# A nanobody against a DUF4440 protein, mutation by mutation

A methionine sits at the end of a helix in our target, a DUF4440 domain-containing protein from Cytophagales. Its long, flexible side chain offers a greasy surface, and its backbone offers hydrogen bonds. What should a nanobody put beside it?

Target sequence: MPTTATSIRDEIRRANDTFEASFARGDSAAIARLYTDGGVVLPTGMEPIQGTAGIQAFWQGAMEMGIKQVKLKTREVEELEDTAIELGNYTLFAGNGQQIDQGKYMVVWKEQGGHWKLHQDIWNTNIPAAS

Starting nanobody: QVQLVESGGGLVQAGGSLRLSCAASGSISYLNAMGWYRQAPGKQRELVAAISSYNATDYADSVKGRFTISRDNAKNTVYLQMNSLKPGDTAVYYCNLKNLTPSGMEEYWGQGTQVTVSS

Backbone model:
Amino acid sequence: MPTTATSIRDEIRRANDTFEASFARGDSAAIARLYTDGGVVLPTGMEPIQGTAGIQAFWQGAMEMGIKQVKLKTREVEELEDTAIELGNYTLFAGNGQQIDQGKYMVVWKEQGGHWKLHQDIWNTNIPAAS
Amino acid sequence: QVQLVESGGGLVQAGGSLRLSCAASGSISYLNAMGWYRQAPGKQRELVAAISSYNATDYADSVKGRFTISRDNAKNTVYLQMNSLKPGDTAVYYCNLKNLTPSGMEEYWGQGTQVTVSS
Repeated sequence: MPTTATSIRDEIRRANDTFEASFARGDSAAIARLYTDGGVVLPTGMEPIQGTAGIQAFWQGAMEMGIKQVKLKTREVEELEDTAIELGNYTLFAGNGQQIDQGKYMVVWKEQGGHWKLHQDIWNTNIPAAS
Repeated sequence: QVQLVESGGGLVQAGGSLRLSCAASGSISYLNAMGWYRQAPGKQRELVAAISSYNATDYADSVKGRFTISRDNAKNTVYLQMNSLKPGDTAVYYCNLKNLTPSGMEEYWGQGTQVTVSS
């Protein structure tokens, strides 16, 4: 029975639920633990950030700038043996519940220690820049 | 380093308007937020309004509908249009910048500009 594709989408949803909940309570350490040991985030306008300490510091900084809630919506998941590629949309909210950003992301997922974790994480806004 | 230069404060009658400007120079991250805080004598500094580099805004309840924040990203300048001013708006207004960097958030403050609203 080819259960891994359905199981992986469910596991990614559970990990994204944990990401959302950890973000809502301001727990940057919990967010960093959702990434693999060599995990990488790829924010606009800066060099890639690799590793647990750097990833924790980045998300802590984002919370301190006023981002208080993240919602993640999976669109597609492609499973490639020990790797999964998720395409999705995100929405960011301020502490007053105001939507402050909306965009899309791609995450390469890897299994580590029996758990699917974020390995490479890139996103960018759908909000057009002035030009 | 980042330097913040405020302008536009002064004395105004109740019901009047002022426009504050704050220009930022130096090493400004793509992911940043700029805003205004104010402090009246004997009170704690409080958020007035903030705007992110992606134009998301946040306002204190006490100024909603009266104050408007905007920014010019090309000039790294933020503006606060203050309408229907009340004596309770009297304070020193400080420009604030929050830079998101790989090592976390860095915060910078202007020197402040006095706004005085007479009755």

The structures here are predicted, and every binding outcome comes from scoring them rather than from measurement. Numbering runs sequentially along each chain, without an antibody scheme. Mutations are always in the nanobody, and each design is built on and compared with the running best.

At the start, the nanobody's CDR3 lies against that methionine, Met65, and its helix. CDR2 reaches the target's strand around Ile100, and CDR1 touches the target's Thr44.

## Design 1: Ala56 to Val

Q: Ala56 in CDR2 rests on the target's Ile100. What does a branched valine do here?

A: It is predicted to boost binding greatly, and becomes the running best. Val56 touches the target's Gly66 as well as Ile100, probably filling space alanine leaves empty. The pose shifts: the nanobody's Ser52 now hydrogen-bonds to the backbone of Met65 and its Leu31 meets the target's Phe58, while its Thr57 loses a backbone hydrogen bond.

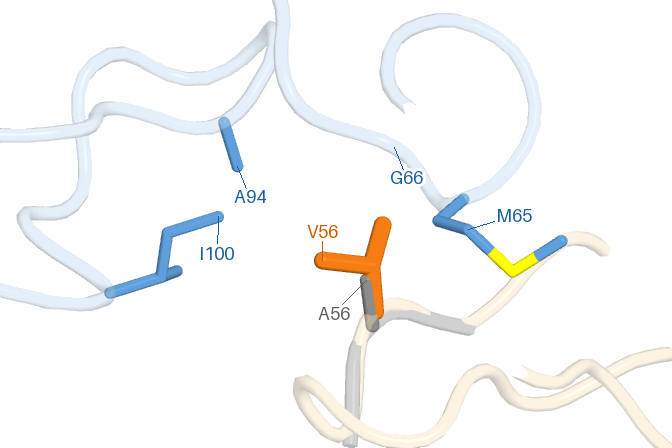
Ala56 to Val near Met65, Gly66, Ala94 and Ile100, with the old side chain gray, the new one orange and the target blue. Here and below, any dashes link polar atoms that lie close in one sampled model; the discussion ignores those that don't recur across predictions.

## Design 2: Tyr30 to Arg, Tyr54 to Arg

Q: Tyr30 touches the target's Thr44, and Tyr54 lies across its Ile67, Leu92, Ile100 and Asp101. Can arginines stand in for both?

A: Predicted binding is far weaker, and no reliable pose emerges. A charged group may suit the largely hydrophobic patch under Tyr54 poorly, though this pair cannot assign blame.

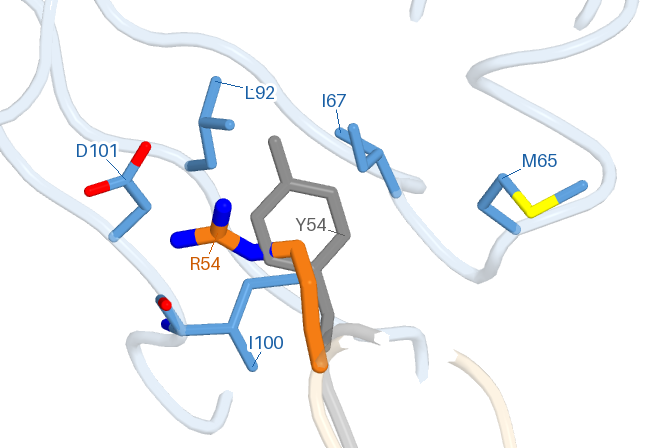
Tyr54 to Arg, overlaid on the earlier pose near Ile67, Leu92, Ile100 and Asp101.

## Design 3: Ala33 to Thr

Q: Ala33 in CDR1 sits against the target's Met65. How does threonine fare?

A: It is expected to hurt. Thr33 only grazes Met65, which trades contact with the nanobody's Met105 for its Leu100. In this pose, the added hydroxyl apparently finds no partner.

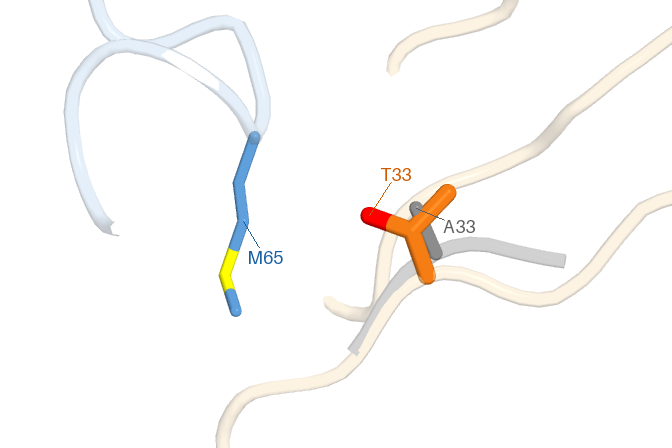
Ala33 to Thr beside Met65.

## Design 4: Ser52 to Ala, Thr101 to Asp

Q: Ser52 touches the target's Met65 and bonds to its backbone, while Thr101 in CDR3 brushes the target's Met46. What follows from alanine and aspartate?

A: The pair is predicted to diminish binding sharply. Ala52 cannot make the hydrogen bond, and the nanobody's Met105 also leaves Met65. The lost bond is a plausible cause, but so is the new charge near Met46.

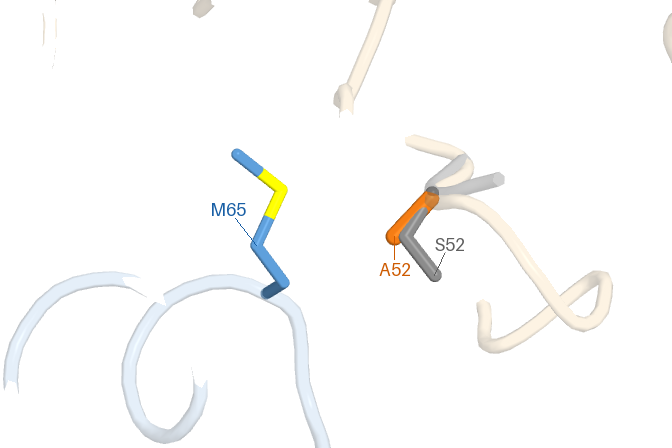
Ser52 to Ala beside Met65.

## Design 5: Ala33 to Thr, Tyr54 to Arg, Val56 to Ser, Met105 to Leu

Q: Ala33 and Met105 touch the target's Met65, Tyr54 covers the patch around its Ile100, and Val56 meets its Gly66 and Ile100. What if all four change?

A: The design is inferior by the score. The pose moves, and Leu105 lies along the helix, but Arg54 hardly reaches Ile100, Ser56 loses Gly66, and Ser52 lets go of Met65. A looser CDR2 may be the cost.

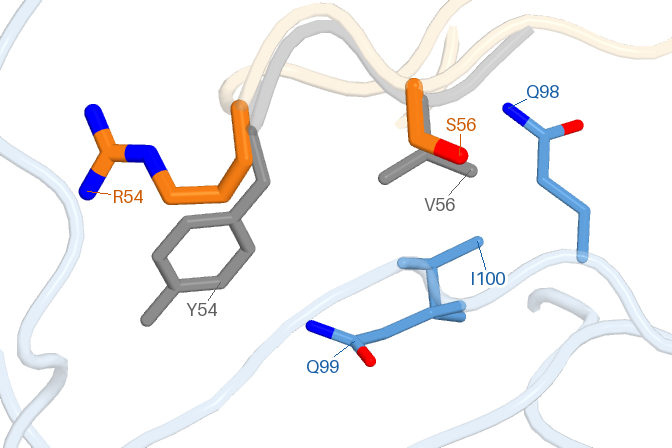
Tyr54 to Arg and Val56 to Ser near Gln98, Gln99 and Ile100.

## Design 6: Tyr30 to Arg

Q: Tyr30 leans on the target's Thr44. What does arginine do by itself?

A: Predicted binding is essentially unchanged. Arg30 keeps that contact, and the neighbouring Leu31 picks up the target's Met46. This points to Arg54, alone or in combination, as the trouble in design 2.

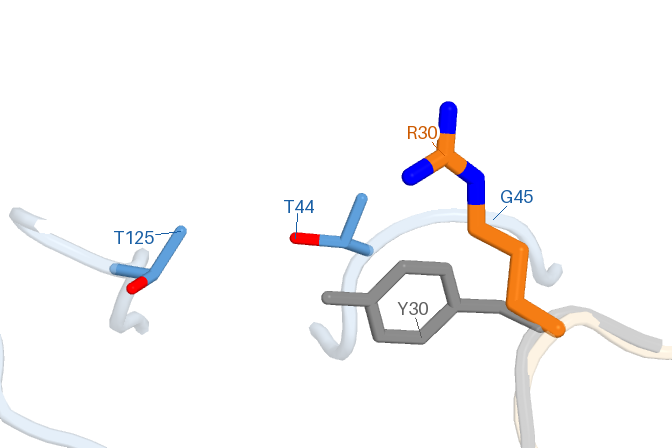
Tyr30 to Arg near Thr44, Gly45 and Thr125.

## Design 7: Ser52 to Met, Val56 to Leu

Q: Ser52 bonds to the target's Met65 backbone, and Val56 meets its Gly66 and Ile100. What about larger hydrophobic residues at both?

A: They are expected to hurt. Met52 gives up the hydrogen bond and only skims Met65 and Ile100, while Leu56 swaps Gly66 for the target's Gln98. The extra bulk seemingly fails to repay the lost bond.

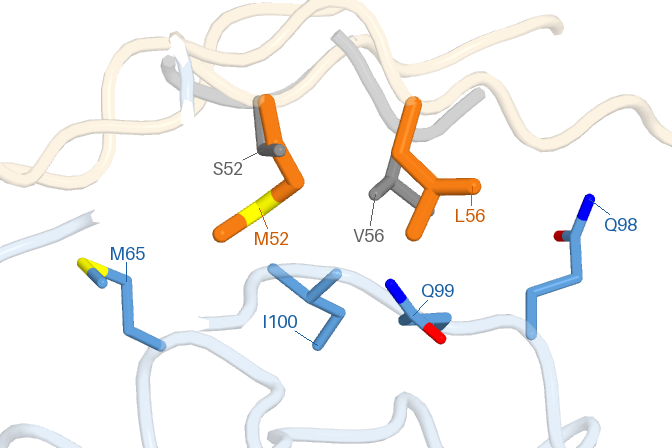
Ser52 to Met and Val56 to Leu near Met65, Gln98 and Ile100.

## Design 8: Tyr30 to Lys, Ser52 to Asn, Tyr54 to Asp, Val56 to Asn

Q: On the target, Tyr30 touches Thr44, Ser52 holds Met65, and Tyr54 and Val56 share Ile100. How does this polar set compare?

A: It is far inferior by the score, with no dependable pose. Stripping hydrophobic cover from Ile100 and placing an acid near the target's Asp101 could both contribute.

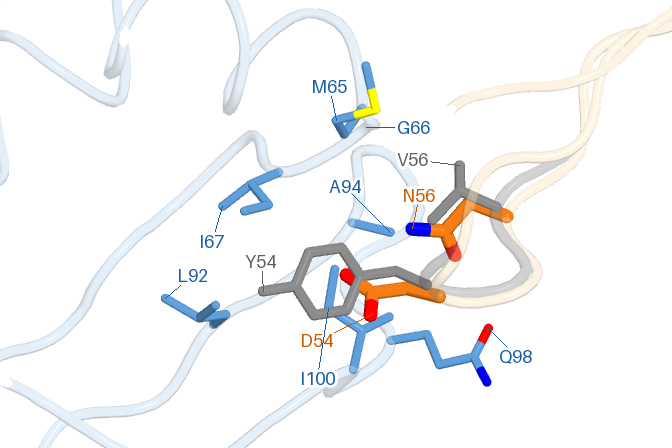
Tyr54 to Asp and Val56 to Asn, overlaid on the earlier pose near Gly66, Ile67, Leu92 and Ile100.

## Design 9: Ser29 to Asn, Leu31 to Phe, Tyr54 to Asp, Leu100 to Tyr

Q: Ser29 brushes the target's Met46, Leu31 and Leu100 meet its Phe58, Leu100 also covers its Gly61, and Tyr54 lies on its Ile100 patch. What do these four mutations bring?

A: Predicted binding is much weaker, and the complex cannot be placed with confidence. The new rings may crowd the helix, and Asp54 is again a suspect.

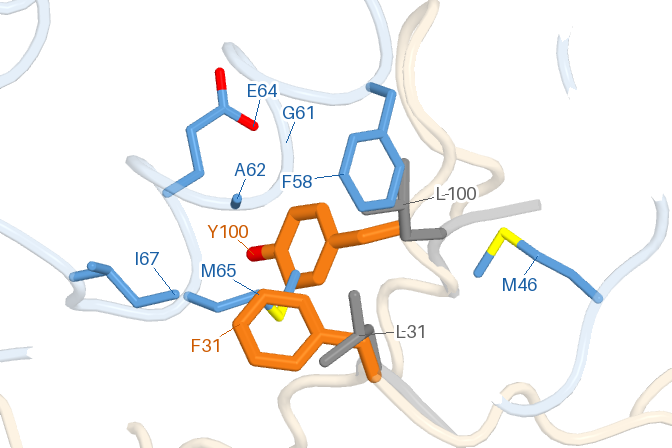
Leu100 to Tyr and Leu31 to Phe, overlaid on the earlier pose near Met46, Phe58, Gly61 and Met65.

## Design 10: Asn32 to Ser

Q: Asn32 in CDR1 scarcely touches the target's Met65. Does serine make a difference?

A: It is predicted to diminish binding. Ser32 is just as marginal, but Ser52 loses its packing on Met65 and Val56 trades the target's Gly66 for Ala94. Direct contacts at position 32 do not explain this; perhaps asparagine supports the loops.

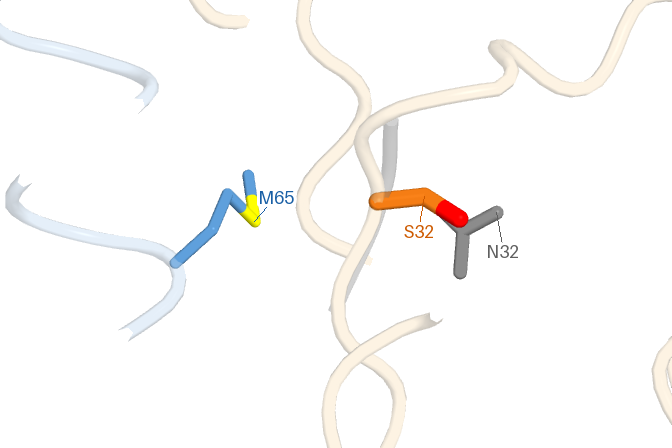
Asn32 to Ser beside Met65.

## Design 11: Tyr30 to Ser

Q: Tyr30 rests its ring on the target's Thr44. What happens with a small serine?

A: The score stays about level. Ser30 hydrogen-bonds to the backbone of Thr44, so this pose appears to tolerate quite different side chains here.

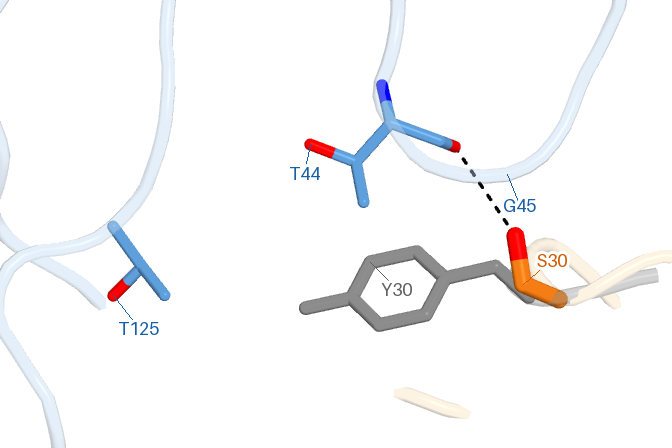
Tyr30 to Ser near Thr44, Gly45 and Thr125.

## Design 12: Ala33 to Thr, Ser52 to Leu

Q: Ala33 and Ser52 both touch the target's Met65, with serine bonding to its backbone. What do threonine and leucine do together?

A: Predicted binding is stronger, and this becomes the running best. In a shifted pose, Thr33 takes over the backbone hydrogen bond, while Leu52 nestles against the target's Met65, Gly66 and Ile100. Tyr30 moves toward its Thr125, and Tyr54 leaves its Ile67. Since Thr33 alone is expected to hurt, the likely explanation is a division of labour: threonine bonds and leucine packs.

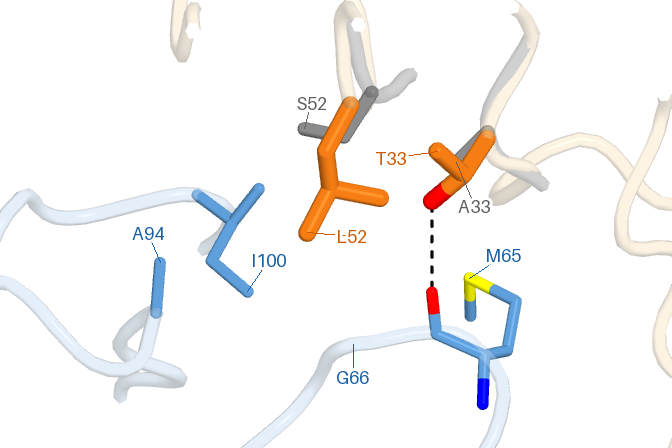
Ser52 to Leu and Ala33 to Thr near Met65, Gly66, Ala94 and Ile100.

## Design 13: Tyr30 to Lys, Leu100 to Tyr

Q: Tyr30 now bonds to the target's Asp101 and touches Thr125, while Leu100 fits among its Met46, Phe58, Gly61 and Ala62. How do lysine and tyrosine fare?

A: They are expected to hurt badly, and no trustworthy pose results. Tyrosine may be too big for leucine's niche, although a role for Lys30 cannot be excluded.

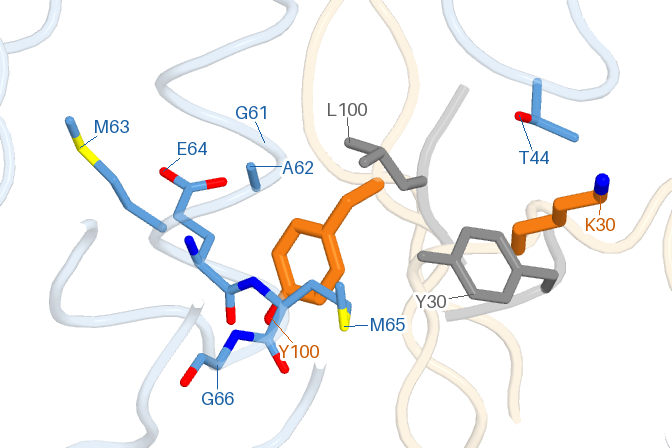
Leu100 to Tyr and Tyr30 to Lys, overlaid on the earlier pose near Thr44, Gly61, Ala62 and Met65.

## Design 14: Tyr54 to Arg, Met105 to Val

Q: Tyr54 now touches the target's Ile127, and Met105 stretches over its Gly61, Glu64 and Met65. What about arginine and valine?

A: The pair is inferior by the score. Arg54 keeps Ile127, but Val105 reaches only Gly61, and the nanobody's Lys98 loses Met65. The shorter side chain at 105 is the likelier cause.

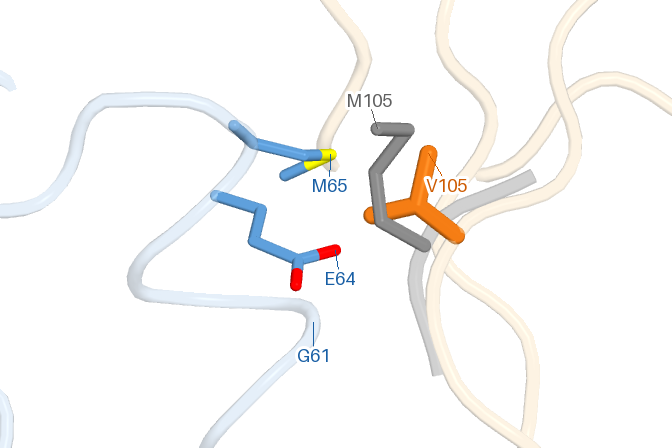
Met105 to Val near Gly61, Glu64 and Met65.

## Design 15: Thr33 to Val, Leu52 to Lys, Lys98 to Leu, Leu100 to Tyr

Q: Thr33 bonds to the target's Met65, Leu52 and Lys98 lie against it, and Leu100 sits by its Phe58. What comes of replacing them all?

A: This is predicted to diminish binding severely. The pose shifts, Val33 cannot hydrogen-bond, and Leu98 has no lasting contact. Lys52 bonds to the target's Glu64 backbone but leaves Gly66 and Ile100. Tyr100 abandons Met46 and Phe58, again suggesting a poor fit.

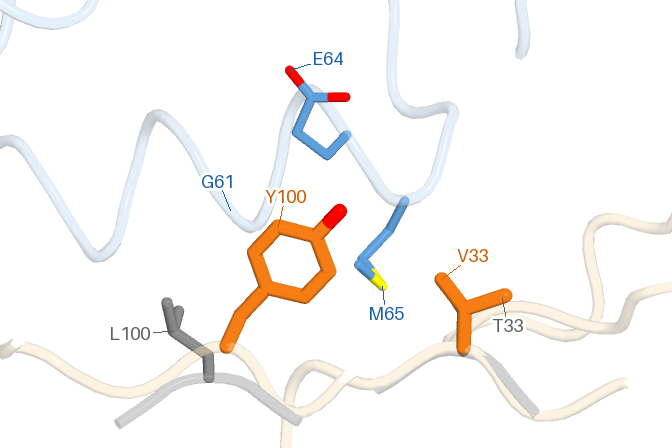
Leu100 to Tyr and Thr33 to Val near Gly61, Glu64 and Met65.

## Design 16: Tyr30 to Arg, Ser53 to Gly, Tyr54 to Arg, Val56 to Ala

Q: On the target, Tyr30 meets Asp101 and Thr125, Ser53 brushes Ile100, Tyr54 touches Ile127, and Val56 contacts Gln98 and Ile100. How does this combination do?

A: It is predicted to boost binding, and all four mutations enter the running best. Arg30 forms a salt bridge with Asp101, Arg54 keeps Ile127, Ala56 keeps Gln98, and Gly53 makes no steady contact. The salt bridge may drive the gain, though nothing isolates it. Both arginines appear in design 2, but here position 54 is already off the hydrophobic patch, and Leu52 covers Ile100.

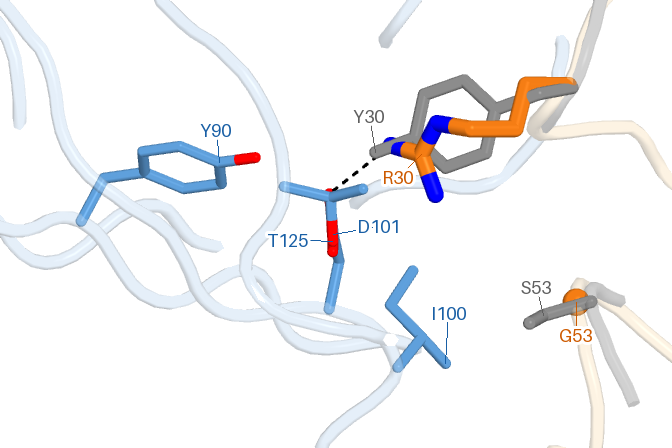
Tyr30 to Arg and Ser53 to Gly near Tyr90, Ile100, Asp101 and Thr125.

## Design 17: Arg30 to Glu, Leu52 to Ile, Thr101 to Ser, Pro102 to Lys

Q: Arg30 pairs with the target's Asp101, Leu52 covers its Gly66 and Ile100, Thr101 skims its Met46 and Phe58, and Pro102 touches its Met46 and Ile49. What follows from these mutations, including a charge reversal?

A: Predicted binding hardly moves, so the running best stays. Glu30 bonds to the target's Thr44, while Arg54 takes over the Asp101 salt bridge, probably compensating. Ile52 packs much as leucine does, and Lys102 retains Ile49.

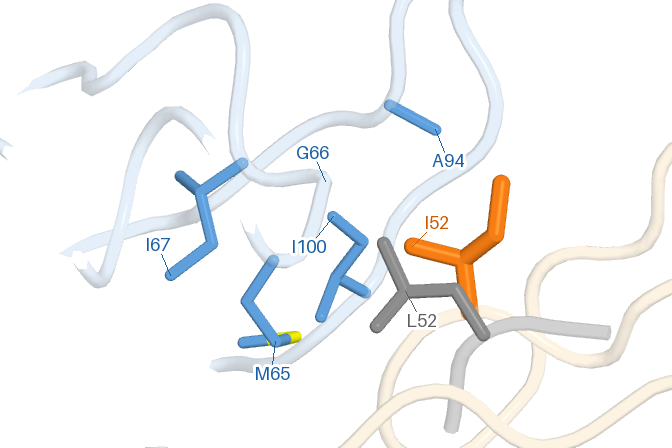
Leu52 to Ile near Met65, Gly66, Ala94 and Ile100.

## Design 18: Arg30 to Tyr, Thr33 to Ala, Thr101 to Ile, Ser103 to Thr

Q: Arg30 pairs with the target's Asp101 and Thr33 bonds to its Met65, while Thr101 and Ser103 lightly touch its Phe58 and Ala57, respectively. What do these replacements do?

A: They are expected to hurt. Tyr30 returns to the target's Thr44, Ala33 only grazes Met65, and the CDR3 changes add no firm contact. Losing both the salt bridge and the hydrogen bond is the probable reason.

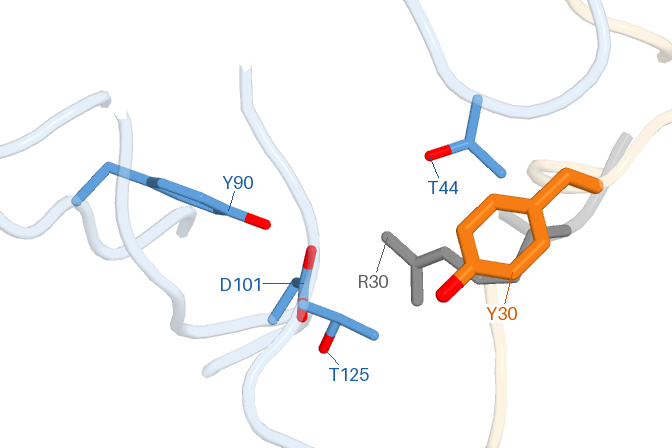
Arg30 to Tyr near Thr44, Tyr90, Asp101 and Thr125.

## What the target wants

The overall best is design 16, with a confidently modelled interface and predicted binding far stronger than at the start. It carries Arg30, Thr33, Leu52, Gly53 and Arg54, with position 56 back at alanine.

Final nanobody: QVQLVESGGGLVQAGGSLRLSCAASGSISRLNTMGWYRQAPGKQRELVAAILGRNATDYADSVKGRFTISRDNAKNTVYLQMNSLKPGDTAVYYCNLKNLTPSGMEEYWGQGTQVTVSS

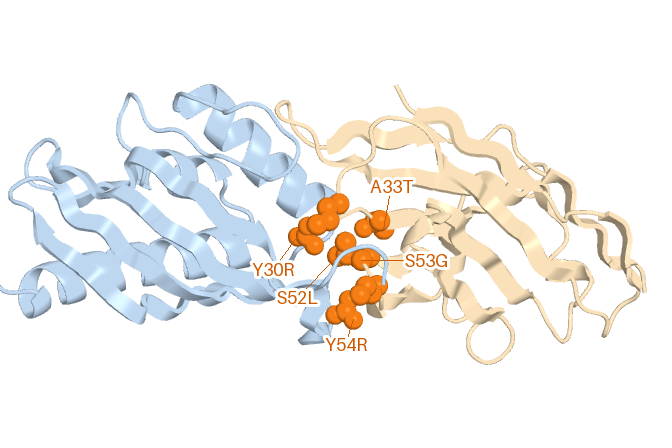
The final complex, target pale blue and nanobody pale orange, with side chains that differ from the start as orange spheres.

The predictions favor surrounding the target's Met65 with the nanobody's Lys98, Leu100 and a long residue at 105, while a hydroxyl bonds to its backbone. That hydroxyl comes from Ser52, or from Thr33 when a branched hydrophobic residue at 52 covers the target's Gly66 and Ile100. With Ser52, they favor valine at 56; with Leu52, alanine can serve.

They also favor leucine at 100 against the target's Met46, Phe58 and Gly61, and an arginine, at 30 or 54, within reach of the target's Asp101.

They argue against dropping the Met65 hydrogen bond, replacing Asn32 with serine, or putting charge at 54 while it lies on the hydrophobic patch. Tyrosine at 100 and valine at 105 also look best avoided, though both are seen only alongside other mutations.